The target is a transcriptional regulator from Burkholderiales, possibly a single domain of it.

Target sequence: MTHPPIPEDLRRFVLTSVPSVPFLEALLLLRADPTQQWESAMLASRLYIRERVAGQLLSDLCKAGIAQPCDPPAAHCYRYEPVSEALRERIDRLADLYGRHLVEVTHLIHSSLERQAQQFADAFRLRKDE

Starting nanobody, numbered sequentially rather than by an antibody scheme: QVQLVESGGGLVQAGASLRLSCAASGSSAGDNIILAGWYRQAPGKQRELVAAISISYGATNYADSVKGRFTISRDRAKNMVYLQMNSLKPEDTAVYYCNFIFDENLRLVYSWGQGTQVTVSS

The predicted pose of the binder on its target:
Amino acid sequence: MTHPPIPEDLRRFVLTSVPSVPFLEALLLLRADPTQQWESAMLASRLYIRERVAGQLLSDLCKAGIAQPCDPPAAHCYRYEPVSEALRERIDRLADLYGRHLVEVTHLIHSSLERQAQQFADAFRLRKDE
Amino acid sequence: QVQLVESGGGLVQAGASLRLSCAASGSSAGDNIILAGWYRQAPGKQRELVAAISISYGATNYADSVKGRFTISRDRAKNMVYLQMNSLKPEDTAVYYCNFIFDENLRLVYSWGQGTQVTVSS
């Protein structure tokens, strides 16, 4: 049985912006409760990972524009707030895709050849003359 | 190294229930499992995904043919994955394989069980 293809824009989003399954699952946890304020220990407990790893995931989500510091700000506290509606919509579509095609998305995240090809394609646009 | 053992298969009448279990063992079995799943293969057919679950997050995915009848679950403390199969049909007759997917140094590593036979008679 063939699975539906992953839409090209979501494939590119995963290959450029979703570095690992723990990153994606942290993202999805925060998205599920946008008003919940997450600190490293809480995320670590929920995902069964070490606290230092959870702290790095929260920081990376923030750098990616997916999470924002808590309001009021506190050290190592973040909540779901994508920086743009376009990003929010892509995340919503990815969440649906993950829930329908769990194995396929996991494979894509770990596809080293496809990541290398995407990185090359993005870099290639800077070359005009041959 | 991780080894998987399935159990709970057998011969049942249509409409019955079975519960499959998959136990993972080995020194690293619990630390880096990211997905588990149940696959099945009937004679002359390709292996197909029945159900999958993300170990940490708990997201689940089912084949359309089993939605509403089968439930995948896990016990993280015991490194166990289960498939509750209700309202079994003759079309569910197959060898059922469990699968664990591990992240080893940013590489996916697959571990498969030997399979357990499920036979559903009308």
């Amino acid at each position: 049985m063939t699975h539906p293809p992953i839409p090209e824009d979501l494939r590119r989003f995963v290959l450029t912006s979703v570095p690992s399954v723990p990153f994606l699952e942290a993202l999805l946890l925060l998205r599920a409760d946008p008003t919940q304020q997450w600190e490293s220990a809480m995320l670590a407990s929920r995902l069964y990972i070490r606290e230092r790893v959870a702290g790095q995931l929260l920081s990376d989500l923030c750098k990616a524009g997916i999470a924002q510091p808590c309001d009021p700000p506190a050290a190592h506290c973040y909540r779901y707030e994508p920086v743009s509606e376009a990003l929010r919509e892509r995340i919503d579509r990815l969440a649906d895709l993950y829930g329908r095609h769990l194995v396929e998305v996991t494979h894509l995240i770990h596809s080293s050849l496809e990541r290398q090809a995407q990185q090359f394609a993005d870099a290639f646009r800077l070359r005009k003359d041959e | 190294q991780v080894q998987l053992v399935e159990s709970g298969g057998g011969l049942v009448q249509a409409g019955a229930s079975l519960r499959l279990s998959c136990a993972a063992s080995g020194s690293s079995a619990g630390d880096n499992i990211i997905l588990a799943g149940w696959y099945r293969q009937a004679p002359g057919k390709q292996r197909e995904l029945v159900a999958a679950i993300s170990i940490s997050y708990g997201a689940t995915n089912y084949a359309d043919s089993v939605k509403g009848r089968f439930t995948i679950s896990r016990d993280r403390a015991k490194n166990m994955v289960y498939l509750q199969m209700n309202s079994l049909k003759p079309e569910d007759t197959a060898v059922y394989y469990c699968n664990f997917i591990f992240d080893e140094n940013l590489r996916l590593v697959y571990s498969w069980g030997q399979g357990t036979q499920v036979t559903v008679s009308s």

Every structure and every effect on binding described here is a computed prediction, plausible but not measured.

What does Ser56Val do in the binder's CDR2? It is predicted to bind much more weakly. Ser56 rests against the target's Leu47 and forms a hydrogen bond with its backbone, whereas the valine variant has no reliable bound arrangement at all. Valine gives up the hydroxyl and branches right beside the main chain, so lost bonding or crowding could be responsible. The starting design remains the parent, the best design so far and the base for the next round.

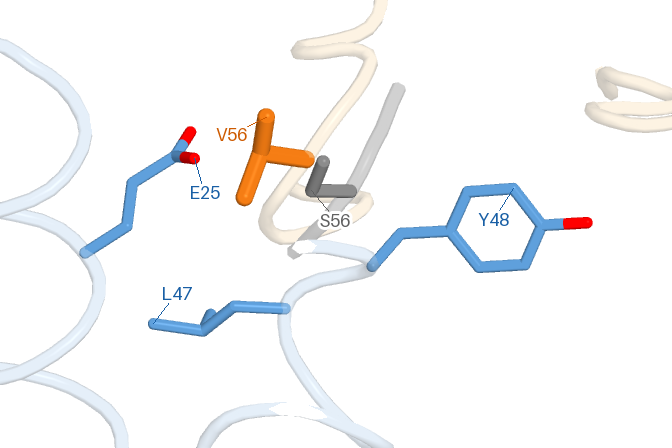
Ser56Val beside target Glu25, Leu47 and Tyr48, with the old side chain in gray, the new one in orange and target residues in blue. In every panel, a dashed line is a polar contact in that particular model; the discussion ignores those that don't recur across predictions.

How does the combination Asn32Glu/Ser56Gly/Ile101Ser/Leu106Gly fare? It ranks higher, and all four changes carry into the new parent. Binder position 32, in CDR1, has no lasting contact with the target before or after. In CDR3, Ser101 drops the faint contact isoleucine made with the target's His107, and Gly106 grazes the target's His110 much as leucine did.

In CDR2, Gly56 gives up serine's hydrogen bond and only brushes the target's Glu25, Arg46 and Leu47. The backbone of its neighbor Tyr57 now bonds to Glu25, while the binder's Asn61 stops leaning on target Arg100. Glycine may let the loop settle closer to Glu25, but no single change can take the credit.

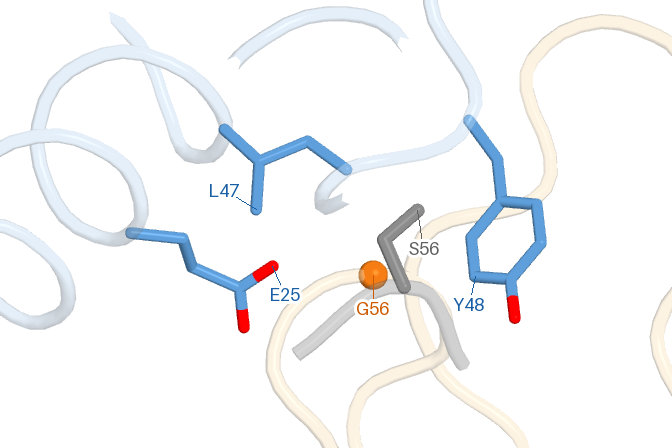
Ser56Gly with target Glu25, Leu47 and Tyr48.

What about Gly106Ile in CDR3? This change is expected to hurt, and the parent stays. Glycine lightly touches the target's His110, while isoleucine finds no consistent partner. The contacts explain little, though a side chain branched so near the backbone may restrict the loop's shape.

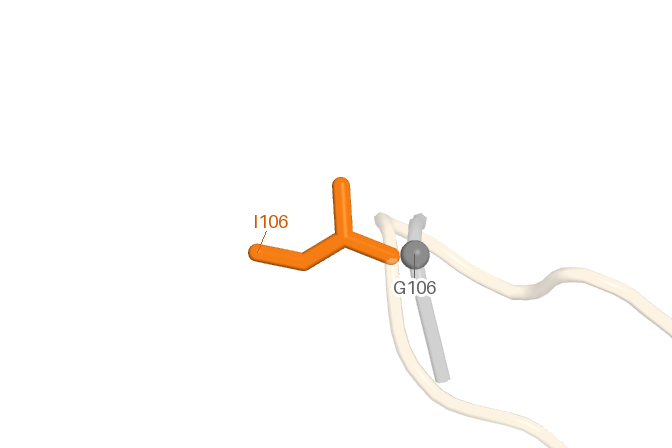
Gly106Ile, with no target residue near enough to be drawn.

What happens with Leu108Ser, further along CDR3? The variant ranks lower and is set aside. The binder's Leu108 lies across Thr106, His107 and His110 on a target helix. Serine stays against His110 and forms a hydrogen bond with it, but no longer covers the other two. The backbone of binder Gly56 also gains a bond to target Glu25. The new polar contacts apparently do not make up for the surface that leucine buried.

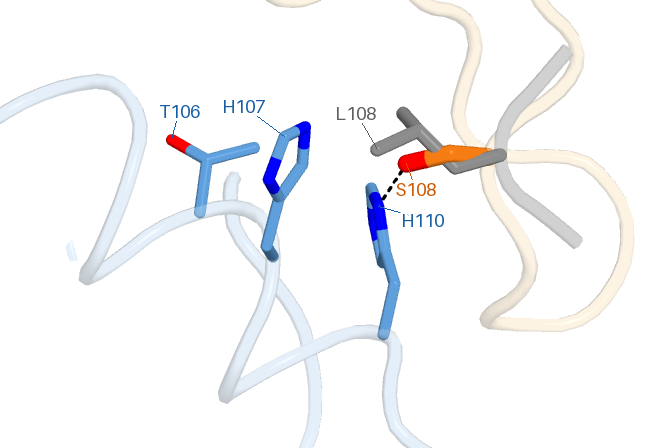
Leu108Ser with target Thr106, His107 and His110.

And Leu108Ile at the same spot? Predicted binding is far weaker, so leucine stays. Isoleucine sits further along the target helix, against His110 and Leu113, leaving Thr106 and His107 behind. The binder's Leu35 also loses target Val103, and its Tyr110 loses a hydrogen bond to His107, although Ile34 picks up target Pro22. Leucine and isoleucine are equally large and similarly hydrophobic, which suggests that this site depends on the shape of the side chain.

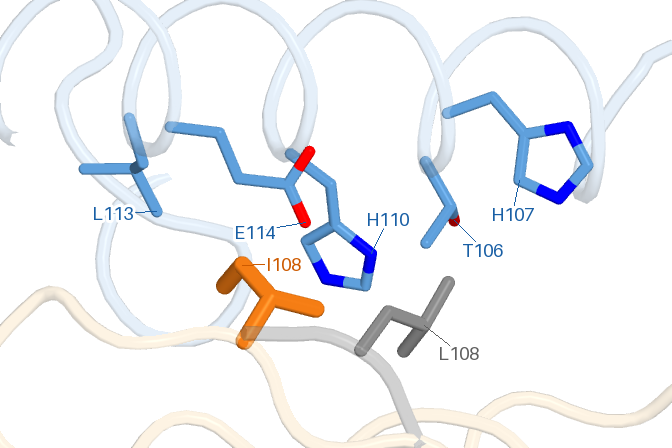
Leu108Ile with target Thr106, His107, His110, Leu113 and Glu114.

Where does Ile34Val/Ile53Val/Ser54Ala/Thr60Ile lead? It ranks far below the parent and is dropped. In the parent, CDR1's Ile34 rests on the target's Val21. In CDR2, Ser54 forms a hydrogen bond with target Glu25 and sits against Leu102, while Ile53 and Thr60 skim Leu102 and Gly99, respectively. The variant cannot be placed on the target with confidence. Alanine lacks the hydroxyl that bonds to Glu25, and valine has less reach toward Val21, but the blame cannot be divided among simultaneous changes.

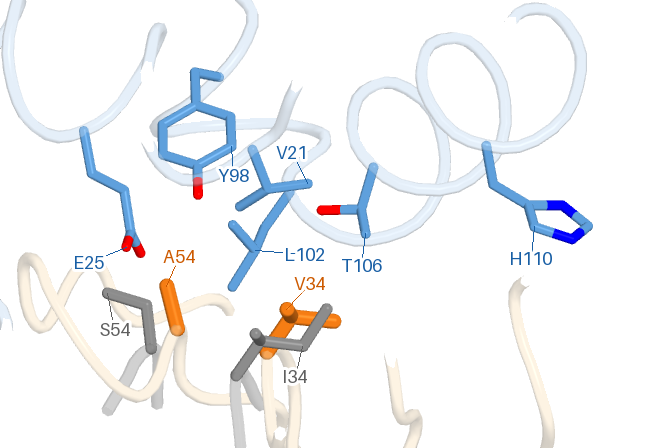
Ser54Ala and Ile34Val with target Val21, Glu25, Tyr98, Leu102, Thr106 and His110.

What is the effect of Ile33Phe in CDR1? It is predicted to bind more tightly, and Phe33 joins the parent. Neither residue makes a stable contact with the target, and elsewhere the binder's Leu108 actually loses its contact with target His107. The contacts therefore do not explain the gain. One possibility is that the ring supports the loop that presents Ile34 and Leu35.

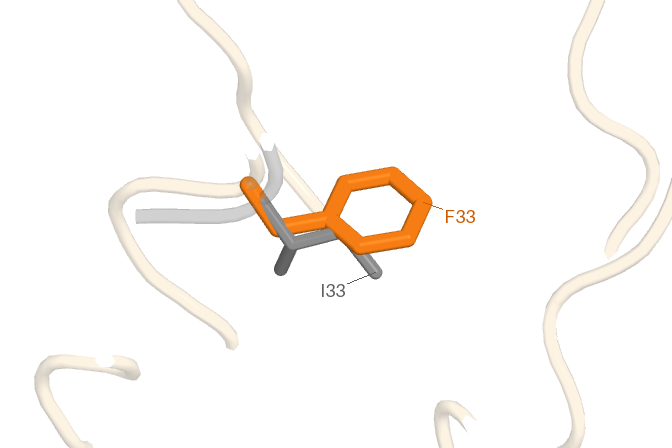
Ile33Phe, with no target residue within drawing range.

How about Ala59Pro in CDR2? This one ranks lower, and alanine is kept. Ala59 sits against the target's Tyr98. Proline retains that contact and adds Gly99 and Leu102, so it touches more of the target without any predicted benefit. Its ring also restricts the backbone and removes an amide hydrogen, which may suit this loop poorly.

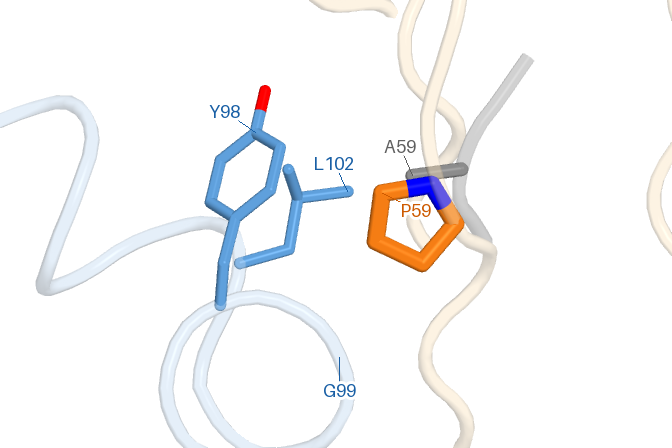
Ala59Pro with target Tyr98, Gly99 and Leu102.

What comes of Ser54Leu? It is expected to hurt badly and is not kept. The binder's serine offers a hydroxyl to the target's Glu25 while fitting beside Leu102. With leucine there, no dependable complex emerges. A hydrophobic side chain might seem a natural partner for Leu102, but it cannot bond to the carboxylate of Glu25 and is probably too large for the space.

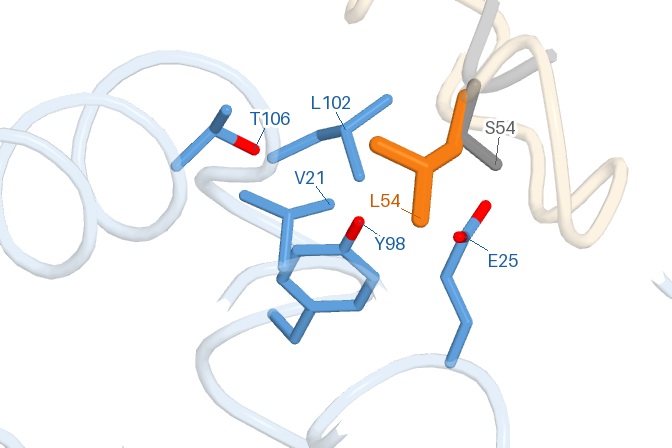
Ser54Leu with target Val21, Glu25, Tyr98, Leu102 and Thr106.

What does Gly56Tyr do? The variant is predicted to bind far more weakly, leaving the parent as it is. Gly56 lies just within reach of the target's Glu25, Arg46 and Leu47, but with tyrosine the binder's position becomes uncertain. Together with the valine result, this suggests that CDR2 passes too close to the target here to take a bulky side chain comfortably.

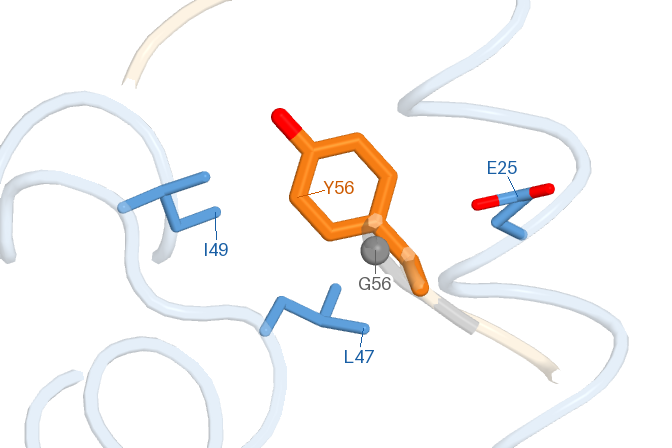
Gly56Tyr with target Glu25, Leu47 and Ile49.

And if that tyrosine comes as part of Ile53Thr/Ser54Gly/Gly56Tyr/Gly106Tyr? The set ranks much lower than the parent, and none of it carries forward. This time there is a modelled complex to inspect. Tyr56 nestles against the target's Pro22, Glu25, Leu47 and Ile49, and the backbones of binder residues 56 and 58 bond to Glu25. The binder's Tyr57 reaches target Ala32, and its Ala77 reaches Tyr48. Thr53 skims target Leu102 as isoleucine did.

Against those gains, Gly54 loses serine's hydrogen bond to Glu25 and only brushes Glu25, Tyr98 and Leu102. Binder Tyr106 meets the target's Leu113 and Ala117, but lacks the backbone bond to His110 that Gly106 makes in the current parent. The framework residue Arg76 also loses its bond to the backbone of target Arg46. The lost bonds may outweigh the added packing, though no one change is isolated.

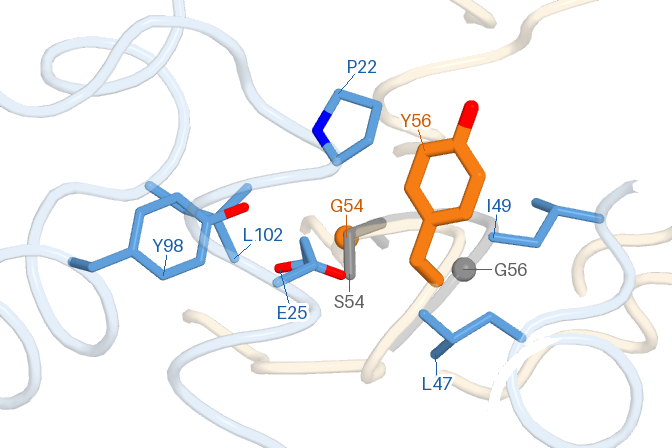
Gly56Tyr and Ser54Gly with target Pro22, Glu25, Leu47, Ile49, Tyr98 and Leu102.

What about Gly106Leu, which restores the starting residue? It ranks about level with the parent, so glycine stays. The backbone bond to the target's His110 gives way to a glancing contact, at no clear cost. That bond seems dispensable, and the earlier penalty for isoleucine, on a previous parent, may reflect its branching more than its size.

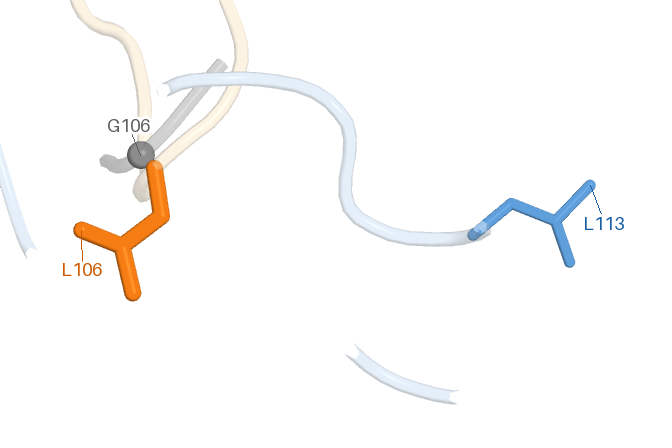
Gly106Leu with target Leu113.

How does Thr60Ala fare in CDR2? Predicted binding is essentially unchanged, and the parent keeps threonine. Thr60 only grazes the target's Gly99 and Leu102, and alanine still grazes Gly99. The binder's Leu108 regains target His107 as well. Position 60 appears to sit at the rim of the interface, where the hydroxyl and methyl of threonine add little.

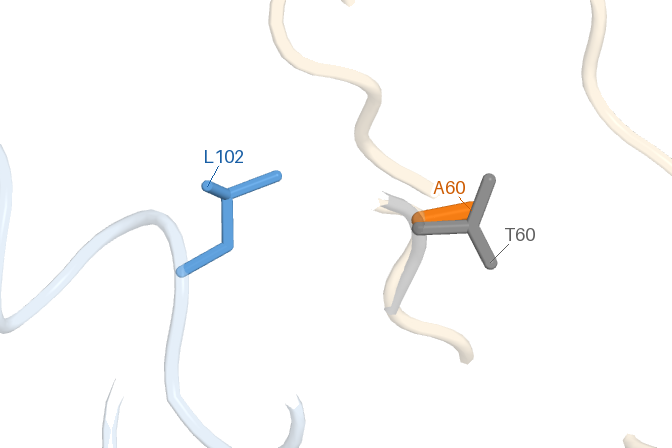
Thr60Ala with target Leu102.

What happens with Ser54Lys? It ranks far lower and is discarded. Serine's hydrogen bond to the target's Glu25 and its fit against Leu102 give way to a complex too uncertain to interpret. Lysine could in principle form a salt bridge with Glu25, but its charge sits at the end of a long chain. As with leucine, the likely problem is a site with room only for something short.

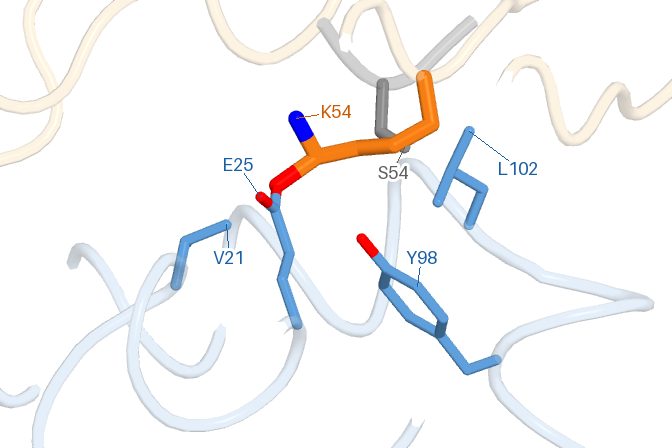
Ser54Lys with target Val21, Glu25, Tyr98 and Leu102.

Where does Ile34Leu/Leu35Phe/Ser54Thr/Arg107Thr land? These changes are expected to weaken binding greatly, so the parent stands. In the parent, Ile34 covers the target's Val21, Leu35 fits against Leu102, Val103 and Thr106, and Ser54 bonds to Glu25. The binder's Arg107, in CDR3, has only a passing contact with target His110. The variant has no trustworthy binding arrangement. Each of the first three substitutions looks conservative, and threonine even keeps a hydroxyl, but together they may reshape too much of a close fit. Which matters most is unknown.

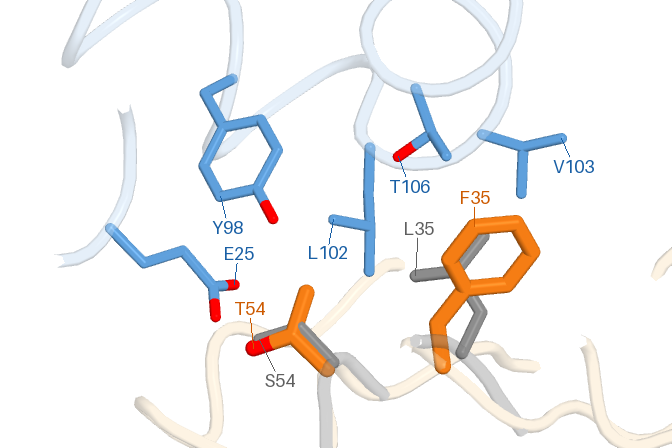
Ser54Thr and Leu35Phe, with the variant laid onto the parent's pose, beside target Glu25, Tyr98, Leu102, Val103 and Thr106.

What does Ile34Phe do in CDR1? Binding is predicted to be much weaker, and isoleucine remains. The ring keeps the contact with the target's Val21 and extends to Pro22 and His110, while the binder's Leu108 regains target His107. These extra contacts do not account for the drop. The larger side chain may wedge into a space better filled by isoleucine.

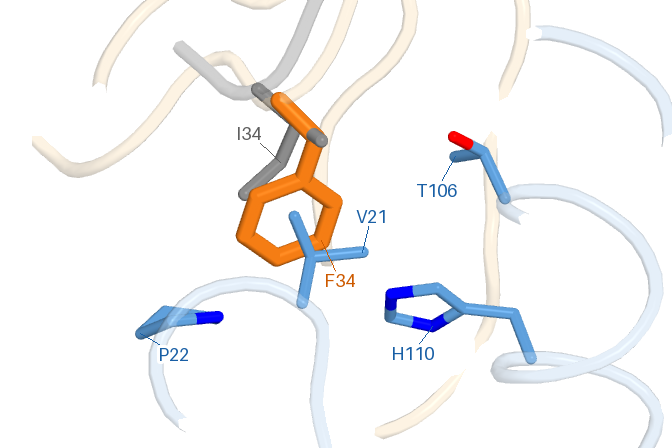
Ile34Phe with target Val21, Pro22, Thr106 and His110.

What about Tyr110Asp in the binder's CDR3? It ranks higher, and Asp110 enters the parent. Tyrosine lies against the target's His107 and forms a hydrogen bond with it, whereas aspartate has no regular contact with the target. The gains appear nearby: binder Asp103 now bonds to target His110, and Leu108 again rests on His107. Removing the ring may let CDR3 settle better along this helix. The Leu108 contact is unlikely to be the whole reason, since it also returns in variants that bring no improvement.

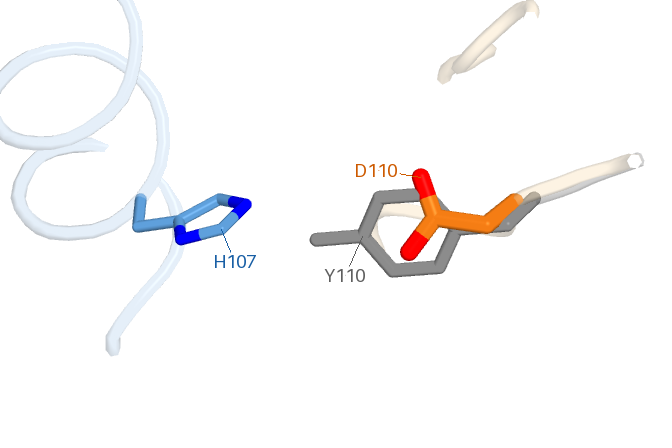
Tyr110Asp with target His107.

How does Gly56Gln fare? It is predicted to bind more weakly, so glycine stays. Glutamine makes the same light contacts with the target's Glu25, Arg46 and Leu47, and also brushes Tyr48. The binder's Ser54 gains packing against target Leu102, and Tyr57 against Leu47. However, the Tyr57 backbone loses its hydrogen bond to Glu25, and Arg76 loses its bond to the Arg46 backbone. Even a flexible, polar side chain seems to nudge CDR2 out of place.

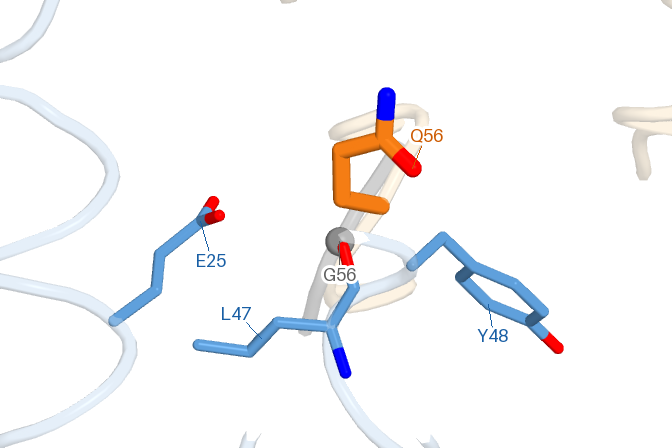
Gly56Gln with target Glu25, Leu47 and Tyr48.

The best design overall is the parent formed by Tyr110Asp, carrying Asn32Glu/Ile33Phe/Ser56Gly/Ile101Ser/Leu106Gly/Tyr110Asp. It ranks far above the starting nanobody, and its interface is predicted with confidence.

Final sequence: QVQLVESGGGLVQAGASLRLSCAASGSSAGDEFILAGWYRQAPGKQRELVAAISIGYGATNYADSVKGRFTISRDRAKNMVYLQMNSLKPEDTAVYYCNFSFDENGRLVDSWGQGTQVTVSS

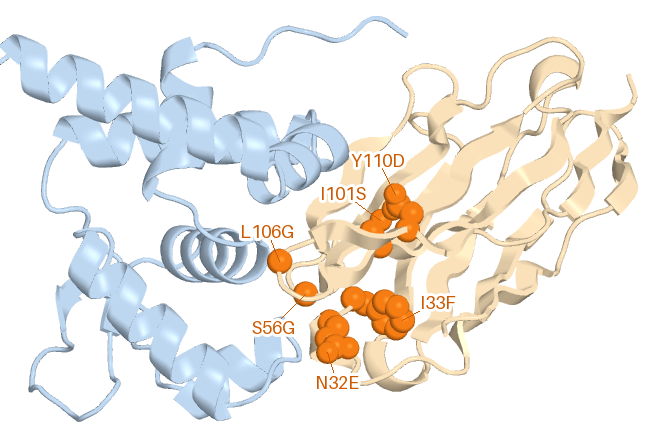
The whole final complex, with the target in pale blue, the binder in pale orange and side chains that differ from the start as orange spheres.

For this target, the predictions favor a closely fitted CDR2 around the target's Glu25. The binder's Ser54 bonds to it through a short hydroxyl side chain, and Tyr57 bonds to it through the backbone while its ring covers Glu25, Leu28 and Leu29. Glycine at binder position 56 appears to leave room for this arrangement. Nearby, binder Ala59 rests on target Tyr98, Asn61 bonds to the backbone of target Arg100, and framework Arg76 bonds to the Arg46 backbone while lying against Tyr48.

The other main contacts favor aliphatic side chains of a particular shape: binder Ile34 on target Val21, Leu35 on target Leu102, Val103 and Thr106, and Leu108 across target Thr106, His107 and His110. The binder's Asp103 adds a hydrogen bond to that last histidine. Phenylalanine at binder position 33 and aspartate at 110 are also favored, probably indirectly, while position 60 tolerates alanine and 106 tolerates leucine.

On the binder, the predictions argue against long or bulky residues at 54, valine or larger side chains at 56, phenylalanine at 34, proline at 59, isoleucine at 106, and serine or isoleucine at 108. Touching more of the target often fails to improve predicted binding here, and the favored designs keep the bonds to Glu25 and the snug aliphatic contacts intact.